Researcher: A phenylalanine on a strand of the target, the putative Blumeria effector CSEP0067, meets two phenylalanines of a 69-residue minibinder.

The target sequence is: MRFYTVALLLQSVSFSVANLAHYQLSDIQDSQKRFSCYDQIFDYNGLRDDQQNAYARLRQDLLSEITIPEIEAKLGNLRYGSKVMYKSSVPNSRYYQFSTEGDGDSNYFYTYILIIDSHGHISAVLGRITTVQSVAPSLRISETFCTII

The starting binder is: MPGLSIEERYHAFAELMNRIWDEHAGRDDVEEIVELNRDEIEAFKRANPDLELGLGFIKFLYRHYKAQQ

Backbone model:
């Protein structure tokens, strides 16, 4: 039983490792971008300050890179073909993460992670929910890409 | 923290903060406790720049720590 479970998990991970291209749109101007995160809509007016802060930190080499394989690993909980990321128009662009200031209620803490390209253009938004389990120190992290709308 | 998942790193931070809360059991001012332990907290944040470990999250952890007392 345990060996079949491991084989099924490896097969599921291999089968569910998505090709990012199926989840991308061609890039557009940041001012035209909108994302839906947990039924909340973020447009450029709502993202502008975070994008400016993220790019300022990128120019100081203060952001962590997120690689294409790492992005693809986070696509497994999406409906196939959901559009979650703008493909950078920058040749050979790398991608970088910027965590926005989070907010929470008694049970959940919400953080949004802005993913920008090498020139600071908004590529994606990743939603992160932190939940405290009933037995400390047990934290659960749930991440999902916000969808492009 | 090479080789650790995001959950493991959040868990490690929560454990750090639980120890700090225990060391300051007579205090209830989270901002004061954070300032008293700034060097250690900031070292963790620098080692984990992809995690949001700001005061809002620290206060969230404190609420849950107190609920378990």

Modeller: Binder helix 3 covers that residue, target Phe109, while helix 1 lies along target Pro137 to Ile141. All structures and binding effects here are computed, not measured, and may be mistaken.

Researcher: The first step edits the binder with p.Glu7Tyr + p.Glu15Asp + p.Phe60Tyr. Glu7 forms a salt bridge with target Arg140 and hydrogen-bonds to the Ile141 backbone, Glu15 touches target Pro137, and Phe60 rests against target Asn107 to Phe109 and Val132. What happens?

Modeller: Computed binding goes down sharply. No reliable pose emerges, so contacts cannot explain the loss or single out an edit.

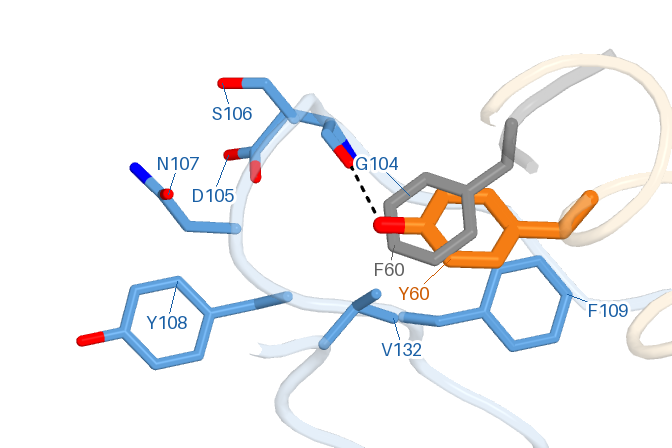
p.Phe60Tyr near target Tyr108 and Phe109, with the old side chain gray, the new one orange and target residues blue. In every panel, a dashed line is a polar contact in that particular model; the text counts only contacts that most of the models share.

Researcher: What about p.Glu7Arg alone, replacing the partner of target Arg140?

Modeller: Computed binding goes down, and the binder's placement is again uncertain. A positive charge facing target Arg140 may be repelled.

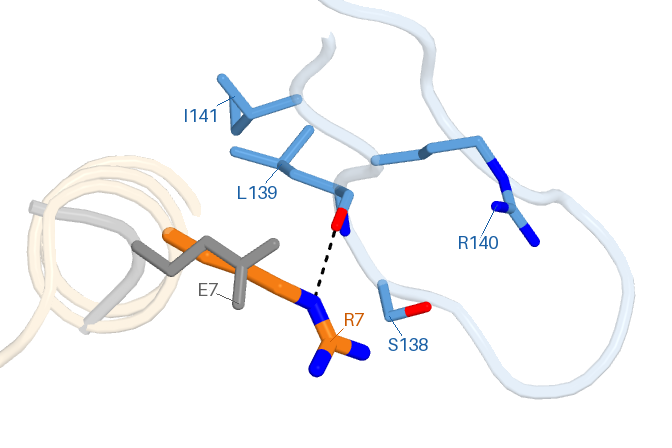
p.Glu7Arg beside target Arg140 and Ile141.

Researcher: Next is p.His11Gln + p.Phe60Trp + p.His64Gln. His11 grazes target Pro137 to Leu139, Phe60 sits as before, and His64 bonds to the target Ser106 backbone and touches Val132.

Modeller: Computed binding goes up greatly, and this becomes the working design. Gln11 hydrogen-bonds to target Ser138 and the Leu139 backbone. Trp60 extends to target Gly104, Thr130 and Thr131 and bonds to the Asp105 and Tyr108 backbones, while Gln64 keeps the histidine's contacts. Tryptophan's broader ring and NH donor probably suit this partly polar patch, though the edits share the credit.

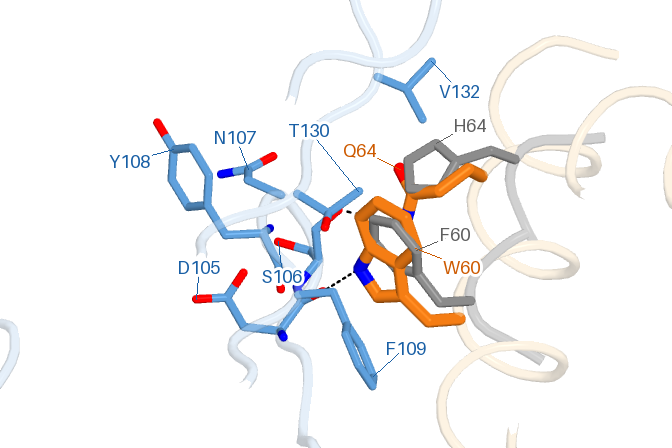
p.Phe60Trp + p.His64Gln with target Asp105, Ser106, Tyr108 and Phe109.

Researcher: And p.Glu7Tyr + p.Tyr10Asn + p.Glu52Asp + p.Phe57Gln? Glu7 now simply leans on target Arg140 while still bonding to Ile141. Tyr10 bonds to target Arg128 and touches Ile141, Glu52 meets target Glu101, and Phe57 covers target Phe109 and Thr130.

Modeller: That sends computed binding far down, with no dependable pose. Removing two aromatic rings plausibly costs packing, but no edit is isolated.

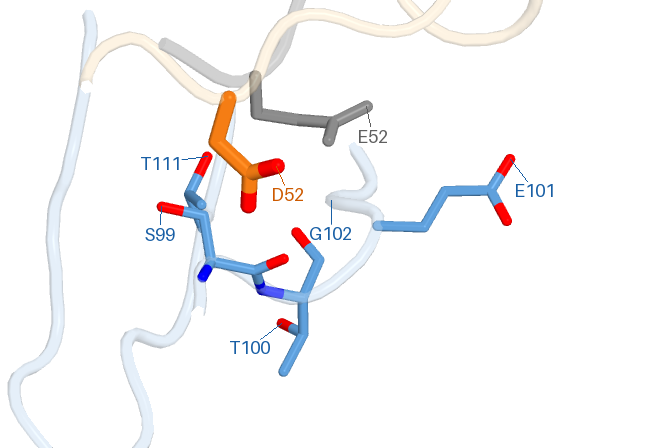
p.Glu52Asp, laid onto the earlier design's pose, near target Thr100 and Glu101.

Researcher: What does p.Asp50Glu do? This binder loop residue only brushes target Ser99.

Modeller: Computed binding stays about level, and Asp50 remains. Glu50 bonds to target Ser99 through its own backbone, which presumably needs no longer side chain.

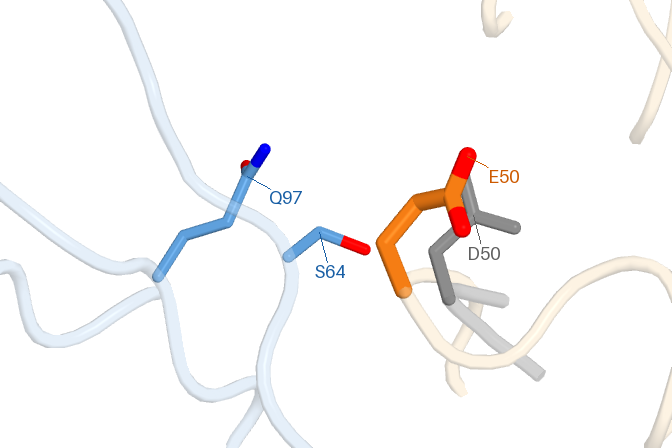
p.Asp50Glu near target Ser64 and Gln97.

Researcher: How about p.Glu7Ile, where the glutamate touches target Arg140 and bonds to the Ile141 backbone?

Modeller: There is little change in computed binding, so the edit is not kept. Ile7 lies against target Leu139 and Ile141 without that bond. Nonpolar packing and shifted contacts elsewhere may compensate.

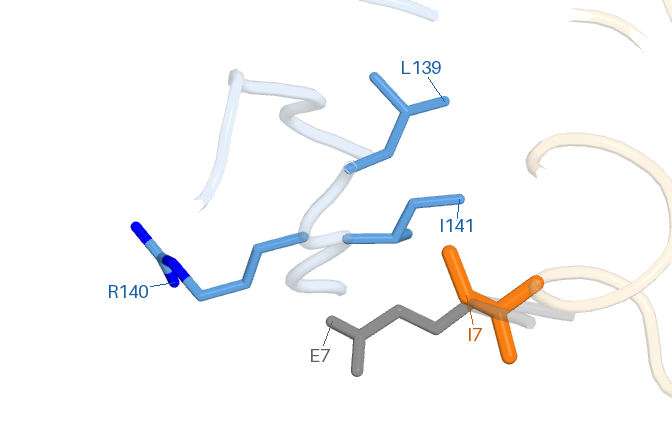
p.Glu7Ile beside target Leu139, Arg140 and Ile141.

Researcher: And p.Glu7Gln, starting from those same glutamate contacts?

Modeller: Computed binding goes up, and Gln7 joins the working design. It bonds to the backbones of both target Leu139 and Ile141, while binder Asn18 gains contact with target Pro137. An amide can both donate and accept hydrogen bonds, which probably suits this exposed strand backbone.

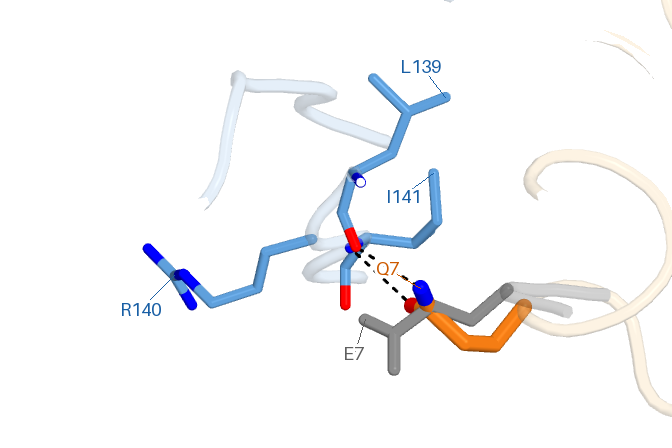
p.Glu7Gln beside target Leu139, Arg140 and Ile141.

Researcher: Then p.Gln7Met replaces that backbone-bonding amide with a thioether. What follows?

Modeller: Computed binding goes down steeply. Met7 only touches target Ile141, and binder Tyr10, Asn18 and Phe57 also lose packing. The missing bonds likely matter, but isoleucine lacked them too and matched glutamate, so the wider loosening may contribute.

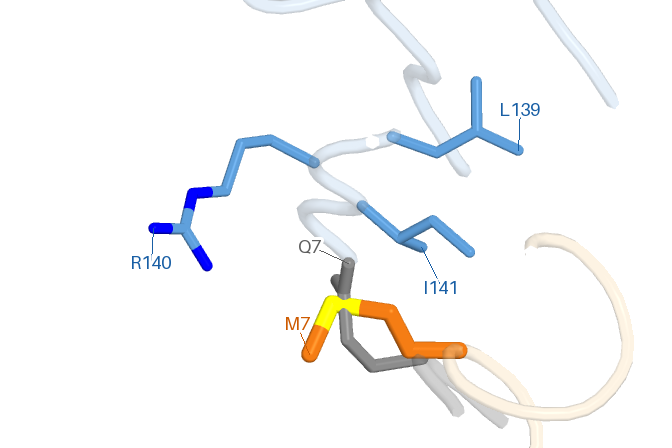
p.Gln7Met beside target Leu139, Arg140 and Ile141.

Researcher: What of p.Ala14Lys? The alanine nestles against target Pro137 and Leu139.

Modeller: With lysine, computed binding goes down. Lys14 reaches target Val132 and bonds to Ser138, but binder Gln11 loses its bond to target Pro137, and Gln7 its packing against target Ile141. The longer side chain may nudge helix 1 out of place.

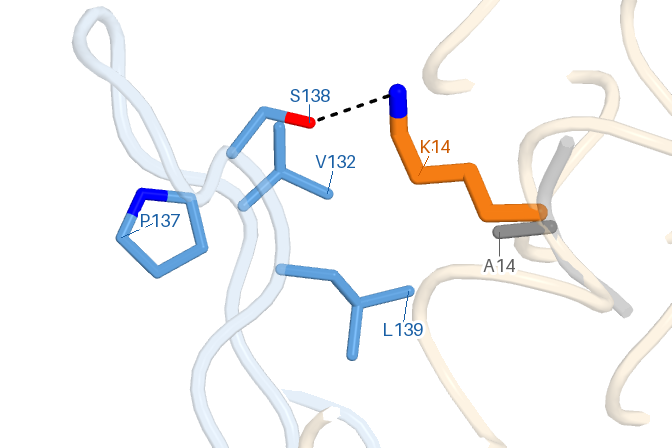
p.Ala14Lys among target Val132, Pro137, Ser138 and Leu139.

Researcher: The next step is p.Gln68Ala. Gln68 lies against target Val135 and Ala136, bonding to the latter's backbone.

Modeller: Computed binding goes down. Ala68 hardly reaches target Ala136, suggesting that glutamine's length and amide help secure the end of helix 3.

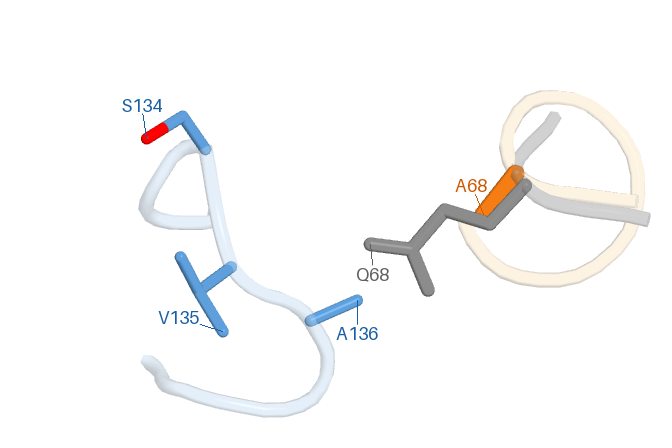
p.Gln68Ala near target Val135 and Ala136.

Researcher: How does p.Gln11Arg + p.Asp50Asn + p.Leu51Ile + p.Leu61Met fare? Gln11 bonds to the target Pro137 and Leu139 backbones, and Asp50's backbone to target Ser99. Leu51 has no lasting contact, and Leu61 touches target Leu139.

Modeller: Together they take computed binding down. Arg11 has no stable partner, Asn50 adds a bond to target Ser64, Ile51 skims target Arg128, and Met61 retains the leucine's contact. Losing Gln11's bonds is a likely cause, though not an isolated one.

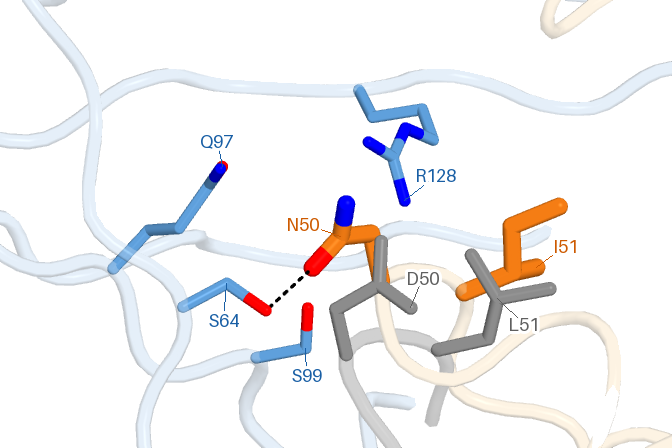
p.Asp50Asn + p.Leu51Ile with target Ser64, Ser99 and Arg128.

Researcher: And p.Gln7Glu + p.Ala14Met + p.Trp60Phe? Gln7 bonds to target Leu139 and Ile141, Ala14 touches target Pro137 and Leu139, and Trp60 bonds to target Asp105 and Tyr108.

Modeller: Computed binding goes down. Met14 touches more of the target, but Glu7 lacks the bond to target Leu139, and Phe60 makes none of tryptophan's hydrogen bonds. Extra packing apparently does not make up for them.

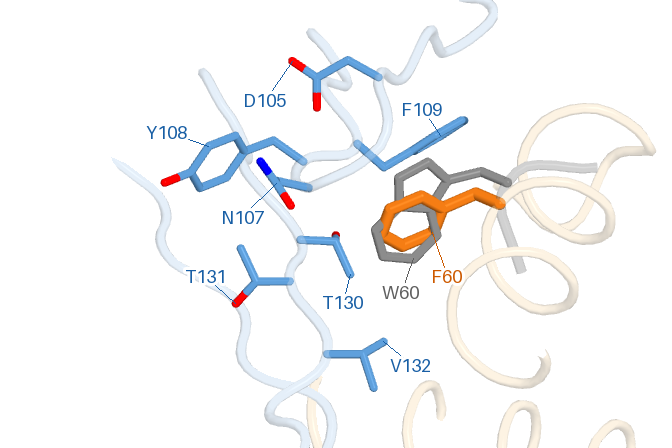
p.Trp60Phe with target Asp105, Tyr108, Phe109 and Thr130.

Researcher: Next comes p.Gln11Arg + p.Asp50Tyr + p.Phe57Ile + p.Leu61Gln. Gln11 holds the target backbone at Pro137 and Leu139, Asp50 bonds to target Ser99, Phe57 covers target Phe109 and Thr130, and Leu61 meets target Leu139.

Modeller: Here computed binding goes down a long way. Arg11 loses the bonds, Ile57 misses target Thr130, and Gln61 sets a polar group against target Leu139. Any of these could outweigh Tyr50's new contact with target Ser64.

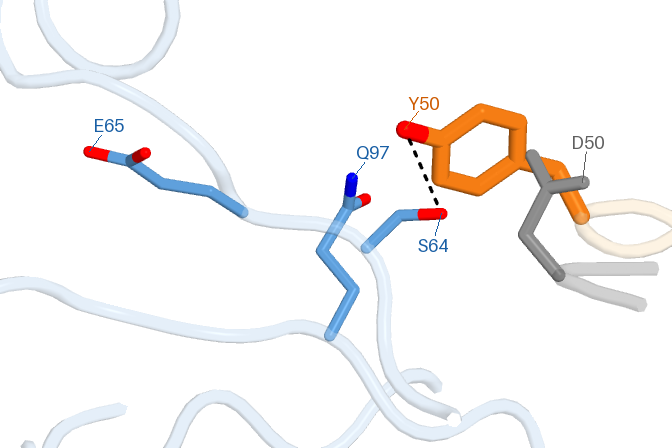
p.Asp50Tyr near target Ser64, Glu65 and Gln97.

Researcher: What about p.Ile6Val + p.Trp21Phe + p.His24Asn + p.Gly56Pro? Ile6 grazes target Arg128, Gly56 grazes target Phe109, and Trp21 and His24 make no consistent target contact.

Modeller: Computed binding goes up, and all four enter the working design. Pro56 rests against target Glu101 and Phe109, Val6 stays peripheral, and Phe21 and Asn24 remain off the interface. Proline may add packing and stiffen helix 3 locally, but the other edits could help within the binder's fold.

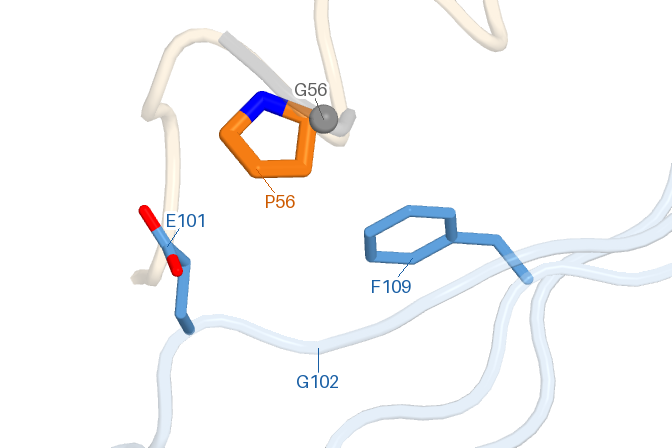
p.Gly56Pro beside target Glu101, Gly102 and Phe109.

Researcher: And p.Ala14Val + p.Tyr65Phe + p.Gln68Trp? Ala14 sits against target Pro137 and Leu139, Tyr65 brushes target Ala136, and Gln68 bonds to that residue's backbone.

Modeller: Computed binding goes down heavily. Val14 loses target Pro137, Phe65 has no lasting contact, and Trp68 touches target Ala136 and Pro137 without the bond. Added bulk may spoil the fit along this loop.

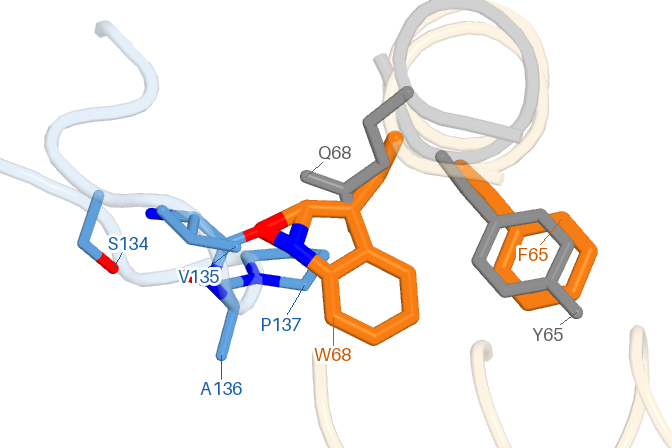
p.Tyr65Phe + p.Gln68Trp near target Val135, Ala136 and Pro137.

Researcher: What does p.Lys45Gln do? Lys45, in binder helix 2, has no regular target partner.

Modeller: Computed binding is essentially unchanged, and Lys45 stays. Gln45 finds no partner either, which probably explains it.

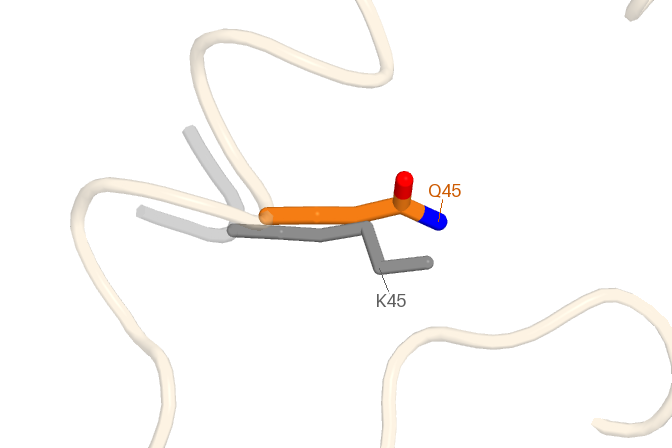
p.Lys45Gln, with no target residue close enough to draw.

Researcher: How about p.Ala14Leu + p.Asn18Asp + p.Glu52Leu? Ala14 and Asn18 both touch target Pro137, and Glu52 lies against target Thr100 and Glu101.

Modeller: The combination drives computed binding far down. Leu14 shifts to target Val132, Ser138 and Leu139, Asp18 disengages, and Leu52 moves to target Ser99 and Thr111. Binder Gln11 loses its bond to target Pro137, as with Lys14, so crowding is plausible, although the other edits may contribute.

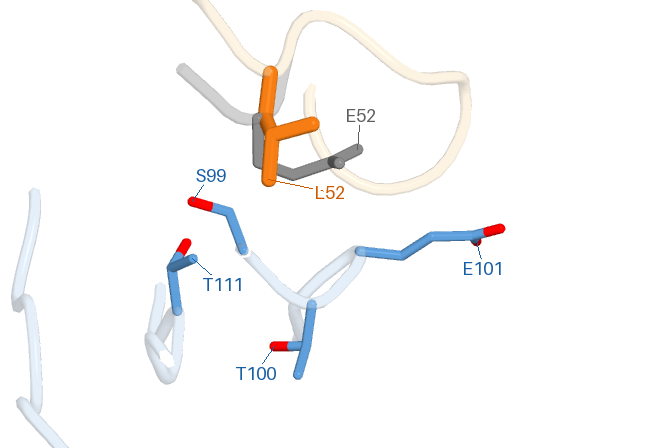
p.Glu52Leu among target Ser99, Thr100, Glu101 and Thr111.

Researcher: Which design comes out best overall?

Modeller: The one carrying p.Ile6Val + p.Glu7Gln + p.His11Gln + p.Trp21Phe + p.His24Asn + p.Gly56Pro + p.Phe60Trp + p.His64Gln. Its computed binding is far up on the start, and its interface is confidently predicted.

Its sequence is: MPGLSVQERYQAFAELMNRIFDENAGRDDVEEIVELNRDEIEAFKRANPDLELGLPFIKWLYRQYKAQQ

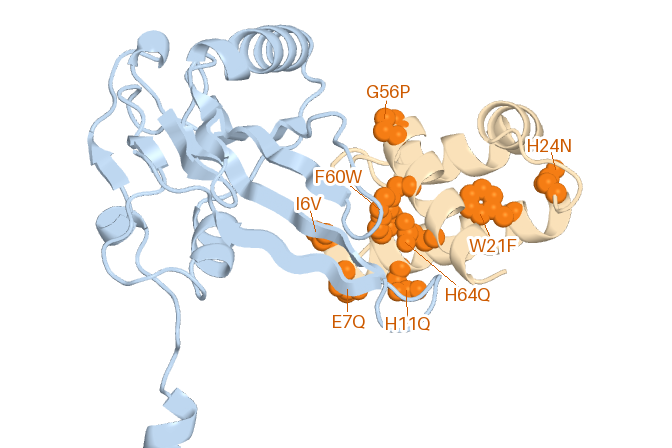
The final complex, with the target pale blue, the binder pale orange and side chains that differ from the start as orange spheres.

Researcher: So what does this target want from a binder?

Modeller: The predictions favor hydrogen bonds to its exposed backbone, with glutamines at binder positions 7, 11 and 68 along target Ala136 to Ile141. Single edits support 7 and 68, while the case for 11 rests on combinations.

Around target Phe109 they favor ring-shaped side chains, also judged from combined edits: binder Trp60, which both packs and hydrogen-bonds, Phe57 and possibly Pro56. The best design also has binder Tyr10 against target Arg128, nonpolar Leu61 against target Leu139, and Gln64 bonded to target Ser106.

Binder position 14 is best kept small, since every design with a larger residue there has lower computed binding. The predictions also argue against arginine or methionine at binder position 7, alanine at 68, and probably arginine at 11.